Reading a minibinder interface, mutation by mutation

The starting design is a 69-residue helical minibinder, modelled against a glyoxalase/fosfomycin resistance/dioxygenase domain-containing protein from Bacillaceae.

Target sequence: MLDRKYLQVNLEWRFLQMKLVFLFYPVKDLHRSLAFYKKLGMEEDWWADKDTVALNIPGSDVKLMLEKDESEEKLTPGGMFLINSVEQFYRKHKEDFHFVIEPCDVPPGRYAAFEDESGKTVRVVDGTKNNNFFNC

Starting design: MKKYSEEFLKELKELAEKGSGAYYTLLSKVLDGKEYTDEEILEFIEAQRRHHSDKDIDEVFKFYYKYFQ

Predicted complex (target, then binder):
């Protein structure tokens, strides 16, 4: 049975359009990982920078995003979701969620990350600086 | 095939290390083991405006034209 406060939060979320755009895979050795996924039939699509590459996944509009991660505390793999506005989302929910990355600039627009109920990182991005970035 | 000189590749690698991911994208394309005409590479560079700023792509065009006209 849903709590009334839980239901109210879920009703607000029902109108949030979230589209999975990247499967984020932090890796220790980008060169080795890239070679591995290319052997599986993936192809390089574009490089965001020297440490980050998006791969086409055959049969899917979702891209595999490999990012070099040399940190002692390894980044968590997971989905990156396109939403209409990271800024509006942040302003609405900054008191509701623990944001581990507050809104920051990325090439297509704005980016933020917050924790779900189990401590997993949820990543959101928008196209407010380039509305054609996510058109496939 | 040695369409691309060692000087071209060296400079491209340096630009990819210091510059935007647009240079890395070009570097990956020219090293993929396939042969491309200049027209095919220029079309490929233009298509990258989807993921990169016009400023960054214009810089990649200027670099390519330095070696191939």
């Amino acid at each position: 049975m849903l709590d009334r406060k839980y239901l109210q939060v879920n009703l607000e979320w029902r109108f949030l359009q979230m589209k999975l755009v990247f499967l984020f895979y932090p890796v220790k050795d980008l060169h080795r990982s890239l070679a591995f996924y290319k052997k599986l039939g993936m192809e390089e699509d574009w490089w965001a920078d020297k440490d980050t590459v998006a791969l086409n996944i055959p049969g899917s509009d979702v891209k595999l995003m490999l990012e070099k991660d040399e940190s002692e505390e390894k980044l968590t793999p997971g989905g990156m979701f396109l939403i209409n506005s990271v800024e509006q989302f942040y302003r609405k929910h900054k008191e509701d969620f623990h944001f581990v990355i507050e809104p920051c600039d990325v090439p297509p627009g704005r980016y933020a990350a917050f924790e779900d109920e189990s401590g997993k990182t949820v990543r959101v991005v928008d196209g407010t600086k380039n509305n054609n970035f996510f058109n496939c | 095939m040695k369409k691309y000189s060692e000087e071209f590749l060296k400079e491209l690698k340096e630009l990819a290390e210091k510059g935007s991911g647009a240079y890395y994208t070009l570097l990956s394309k020219v090293l993929d083991g396939k042969e491309y005409t200049d027209e095919e590479i220029l079309e490929f560079i233009e298509a990258q405006r989807r993921h990169h700023s016009d400023k960054d792509i214009d810089e990649v065009f200027k670099f390519y034209y330095k070696y191939f006209q």

The binder sits on a target strand running from Glu44 to Asp49 and on nearby loops. On binder helix 2, Tyr24 rests against target Trp47 and Lys50, Thr25 hydrogen-bonds to the Trp47 backbone, and Ser28 hydrogen-bonds to Glu44. On helix 3, Arg50 reaches target Asn130, Asn135 and Cys136, while His51 lies against Trp46 and Phe133. Binder His52, in the following loop, also hydrogen-bonds to the Trp47 backbone.

All structures and effects on binding here come from computation, not experiment. Mutations always refer to the binder, and each candidate is built from, and compared with, the best design so far.

1. What does H51Y do to the helix 3 histidine lying against target Trp46 and Phe133? Prediction: binding is essentially unchanged, so His51 stays. The tyrosine keeps both aromatic neighbors, leans on target Asp45 and hydrogen-bonds to Asp45 and Lys63. These extra contacts bring no evident gain.

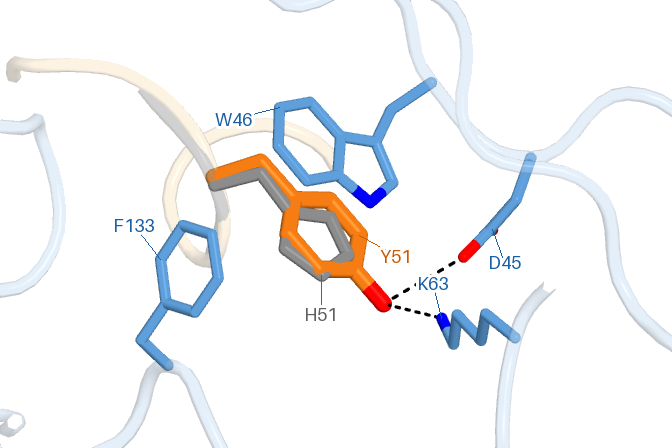
H51Y with target Asp45, Trp46, Lys63 and Phe133; in close-ups, the old side chain is gray, the new one orange and target residues blue. Throughout, dashed lines are the polar contacts of just the one model drawn; the discussion ignores those that don't recur across predictions.

2. How does R50N/H52R fare, replacing the arginine at target Asn130, Asn135 and Cys136 and the histidine bonded to the Trp47 backbone? Prediction: the pair is expected to hurt and is dropped. The binder has no reliable placement. Disturbing two attachment points may explain this, but neither mutation can be singled out.

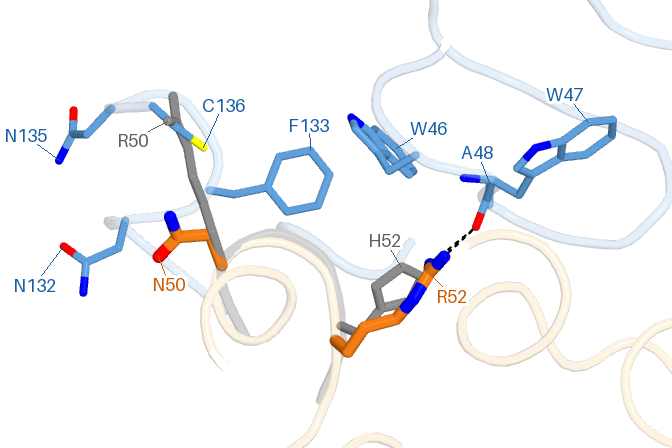
R50N/H52R with target Trp46, Trp47, Ala48, Asn132, Phe133, Asn135 and Cys136.

3. What follows from A16V/S28Y, where Ala16 on helix 1 grazes target Lys50 and Ser28 hydrogen-bonds to Glu44? Prediction: the effect is negative, and both originals stay. The modelled position becomes uncertain. Tyrosine may be too bulky for the serine's place, though the valine could also contribute.

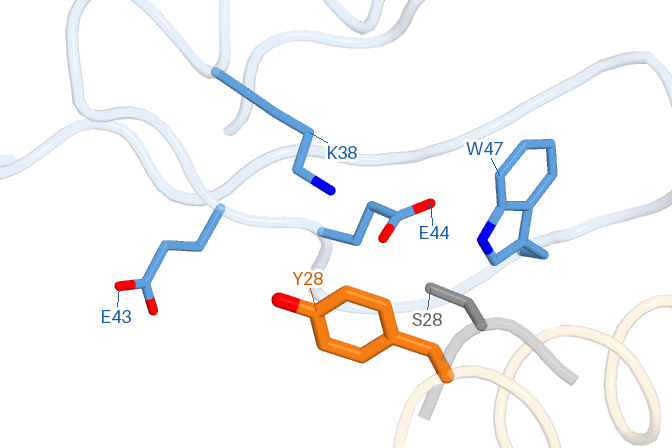
S28Y with target Lys38, Glu43, Glu44 and Trp47.

4. What about Y24W/R50I, changing the ring against target Trp47 and Lys50 along with the arginine at the asparagine-rich loop? Prediction: there is no appreciable difference, and neither is kept. Trp24 has the tyrosine's partners. Ile50 keeps the backbone hydrogen bond to target Asn130 and touches Asn132 and Cys136, but loses Asn135. Binder His51 gains a bond to the Phe133 backbone. Opposing effects could be cancelling.

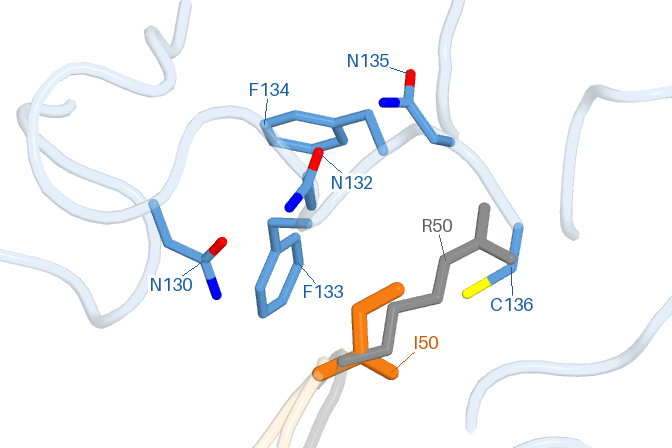
R50I with target Asn130, Asn132, Phe133, Phe134, Asn135 and Cys136.

5. Does R49Q matter, given that this helix 3 arginine only brushes target Asn130? Prediction: the effect is neutral, and Arg49 remains. Glutamine is just as peripheral, which probably explains the indifference. Binder His52 loses its bond to the Trp47 backbone without apparent cost.

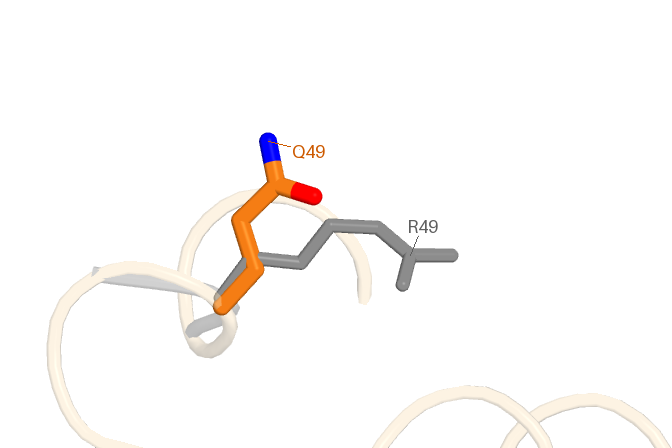
R49Q, with no target residue close enough to be drawn.

6. What happens with E17M/Q48E, when Glu17 on helix 1 skims target Lys50 and Gln48 on helix 3 skims Asp45 and Trp46? Prediction: the pair is expected to hurt badly and is discarded. No dependable binding arrangement emerges. Charge is a plausible cause, since one mutation removes an acid near a lysine and the other adds an acid near an aspartate.

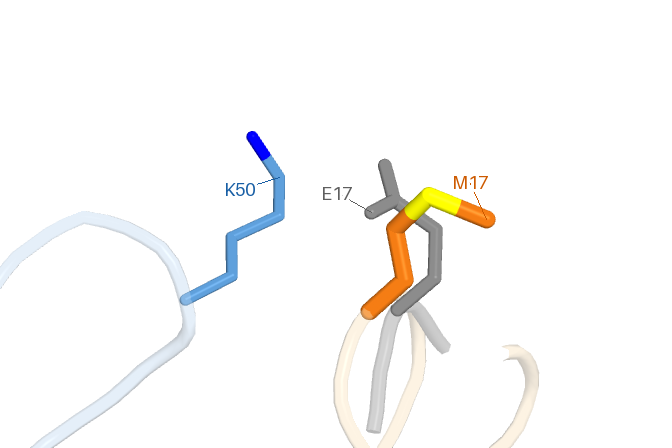
E17M, laid onto the earlier design's pose, with target Lys50.

7. What does H52F bring to the loop position that hydrogen-bonds to the backbone of target Trp47? Prediction: the effect is positive, and this becomes the best design so far. Phe52 settles against target Trp46. The histidine's bond disappears, as does the one from binder Arg50 to the Asn135 backbone. Covering a tryptophan with a nonpolar ring seems to be worth more.

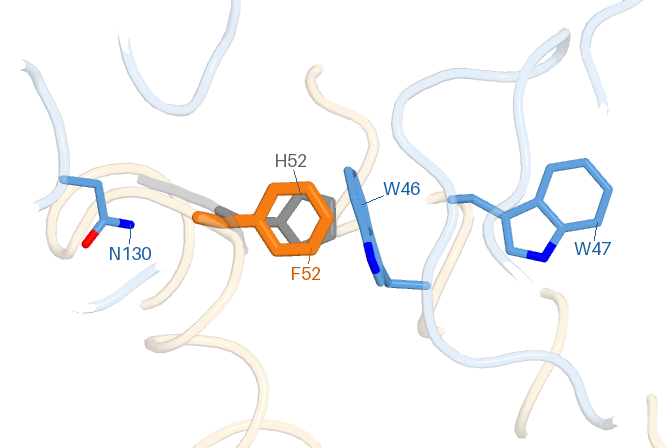
H52F with target Trp46, Trp47 and Asn130.

8. How does the same substitution play out next door, with H51F at the histidine against target Trp46 and Phe133? Prediction: the effect is strongly negative, so His51 stays. Phenylalanine touches both rings and also Asp45, while binder Arg50 gains a bond to the Phe133 backbone. Unlike histidine or tyrosine, phenylalanine offers the nearby aspartate no polar group, which may be the problem.

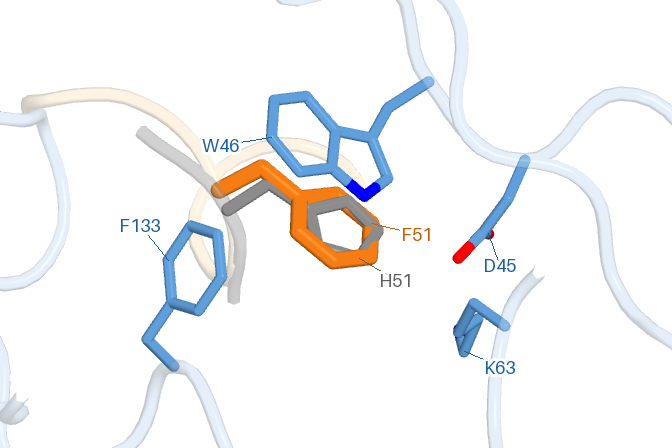
H51F with target Asp45, Trp46, Lys63 and Phe133.

9. What is the effect of T25Q, where threonine lies against target Trp46 and bonds to the Trp47 backbone? Prediction: it is expected to hurt severely and is rejected. The binder cannot be placed with confidence. A longer side chain probably overshoots where helix 2 approaches the strand closely.

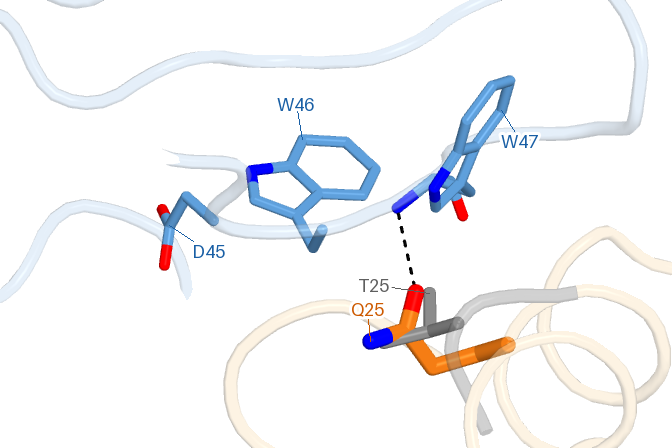
T25Q with target Asp45, Trp46 and Trp47.

10. What comes of R49T/F52H, changing the arginine that brushes target Asn130 and the phenylalanine on Trp46? Prediction: the pair is expected to hurt, and neither is retained. Thr49 stays marginal and His52 only grazes Trp46 and Trp47, although binder Arg50 gains bonds to the backbones of Asn132, Phe133 and Asn135. Given candidate 7, losing the phenylalanine is the likelier cause.

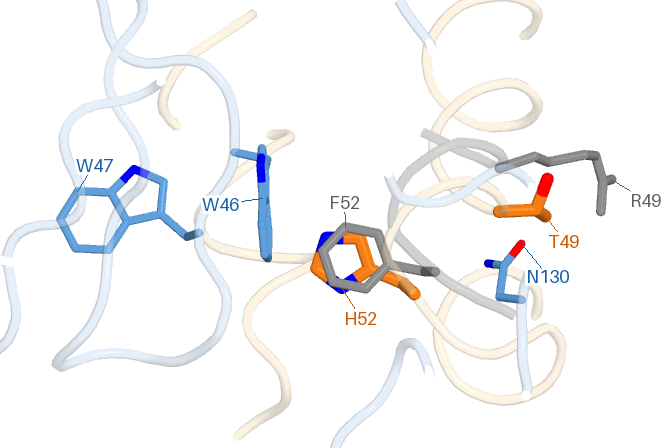
R49T/F52H with target Trp46, Trp47 and Asn130.

11. How does A22V/R50Y do, with Ala22 on helix 2 just reaching target Trp47 and Arg50 now only skimming Asn130, Asn132 and Phe133? Prediction: the effect is large and negative, and the pair is dropped. Val22 still hardly meets Trp47. Tyr50 rests on Asn132 and bonds through its own backbone to Asn130. These contacts do not explain the loss.

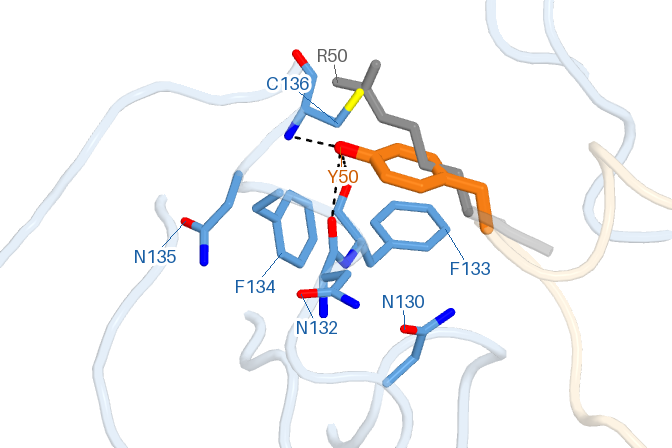
R50Y with target Asn130, Asn132, Phe133, Phe134, Asn135 and Cys136.

12. What does Y24Q/Q48K do, replacing the tyrosine on target Trp47 and Lys50 and the glutamine at the edge of Asp45 and Trp46? Prediction: the pair is expected to help, and both are carried forward. Gln24 keeps the tyrosine's partners. Lys48 forms a salt bridge with Asp45 and hydrogen-bonds to its backbone. The charge pairing is an appealing explanation, but neither mutation is tested alone.

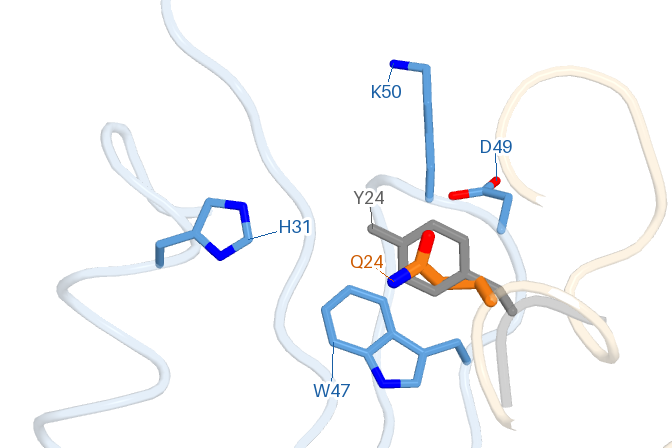
Y24Q with target His31, Trp47, Asp49 and Lys50.

13. What changes with Q24F, at the glutamine against target Trp47 and Lys50? Prediction: the effect is negative, so Gln24 stays. Phenylalanine meets the same partners. Binder Arg50 gains contact with Asn135, while binder Glu17 loses contact with Lys50. A wholly nonpolar ring may be a poor neighbor for that lysine.

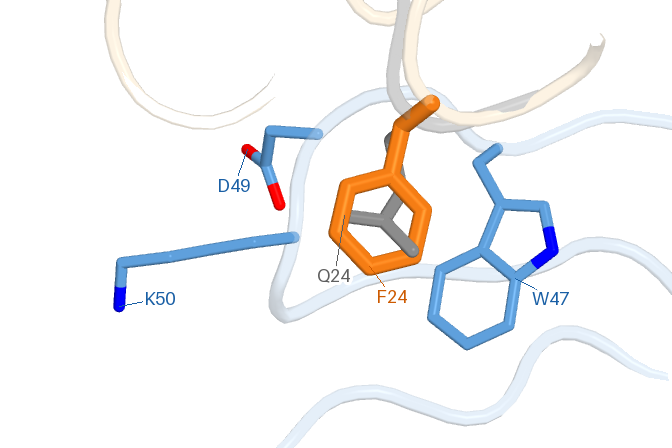
Q24F with target Trp47, Asp49 and Lys50.

14. And A16G/Q24W, changing the alanine that grazes target Lys50 and the same glutamine against Trp47 and Lys50? Prediction: the effect is positive, giving a new best design so far. Gly16 has no lasting target contact, Trp24 lies against Trp47 and Lys50, and binder His51 gains a hydrogen bond to Asp45. Tryptophan's broad ring may cover this patch better, though glycine could share the credit.

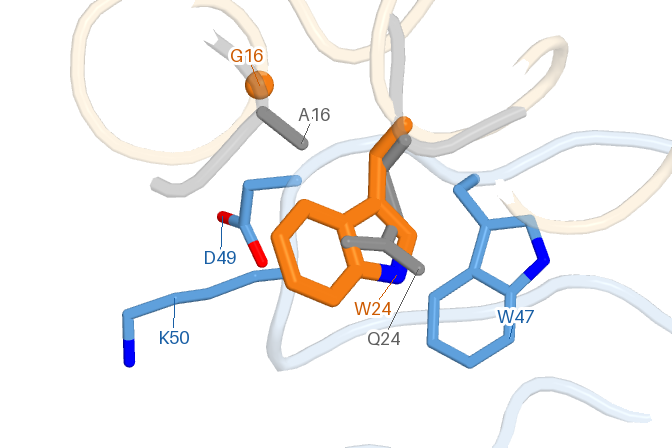
A16G/Q24W with target Trp47, Asp49 and Lys50.

15. What does W24Y do, returning the starting residue to the spot against target Trp47 and Lys50? Prediction: it is expected to hurt, and Trp24 stays. Tyrosine touches the same residues, so the partners alone do not explain the difference. This single mutation isolates a preference for tryptophan over tyrosine here, perhaps for its larger surface.

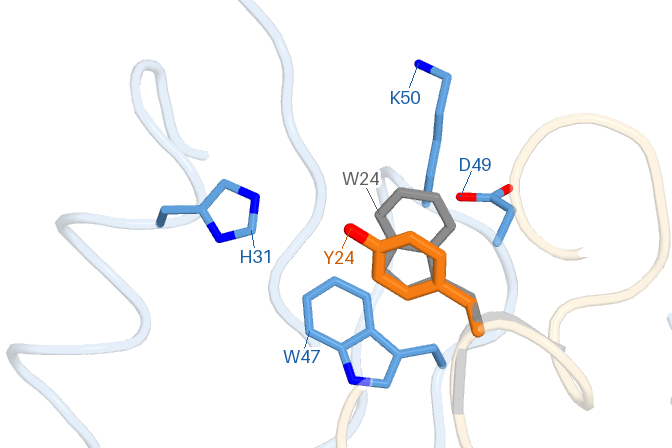
W24Y with target His31, Trp47, Asp49 and Lys50.

16. How does T25N/F52M fare, replacing the threonine bonded to the target's Trp47 backbone and the phenylalanine on Trp46? Prediction: the effect is negative, and neither is kept. Asn25 preserves the bond and leans on Trp47, but Met52 scarcely reaches either tryptophan. Binder Lys48 loses its salt bridge to Asp45, and His51 trades its Asp45 bond for one to the Phe133 backbone. Looser contact with Asp45 and Trp46 may be responsible, through either mutation.

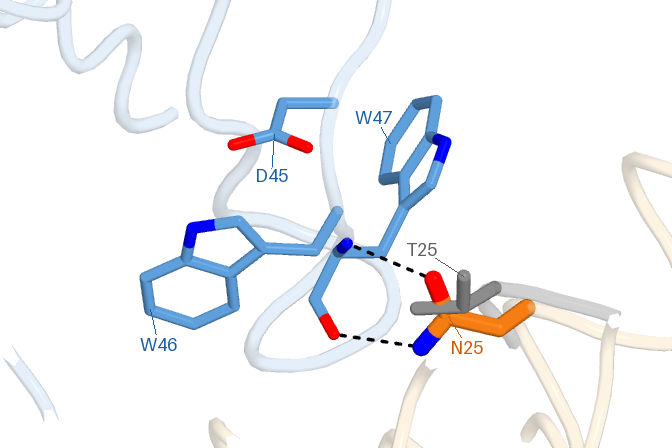
T25N with target Asp45, Trp46 and Trp47.

The best design overall is candidate 14, carrying A16G/Y24W/Q48K/H52F. It is predicted to bind far better than the starting design, with a confidently modelled interface.

Final design: MKKYSEEFLKELKELGEKGSGAYWTLLSKVLDGKEYTDEEILEFIEAKRRHFSDKDIDEVFKFYYKYFQ

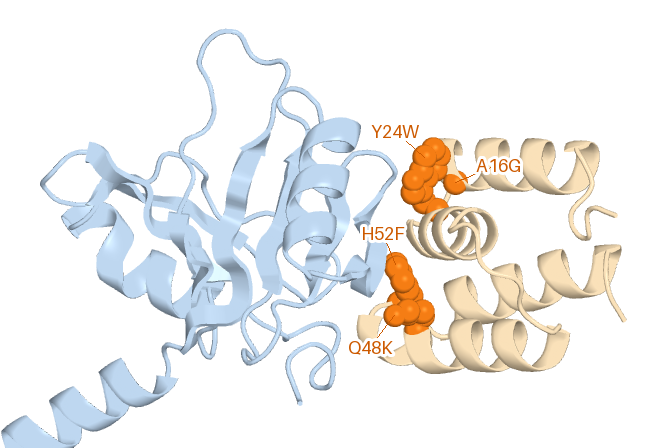
The whole final complex, with the target pale blue, the binder pale orange and side chains that differ from the start as orange spheres.

For this target, the predictions favor covering both strand tryptophans while satisfying the neighboring acids. Binder position 24 prefers tryptophan against target Trp47 and Lys50, and position 52 prefers phenylalanine against Trp46. Position 51 needs a ring with a polar group, histidine or tyrosine, between Asp45, Trp46 and Phe133. Lysine at 48 complements Asp45, although its benefit is seen only in a pair. Small hydroxyl side chains suit positions 25 and 28, bonding to the Trp47 backbone and to Glu44. Binder Arg50 holds the target's Asn130 and Asn135, and no candidate replacing it improves predicted binding.

The predictions argue against phenylalanine at 24 or 51 and glutamine at 25. On the weaker evidence of paired mutations, they also discourage bulk at 28, an acid at 48 and removal of Glu17. Extra hydrogen bonds alone are no sure sign of better predicted binding.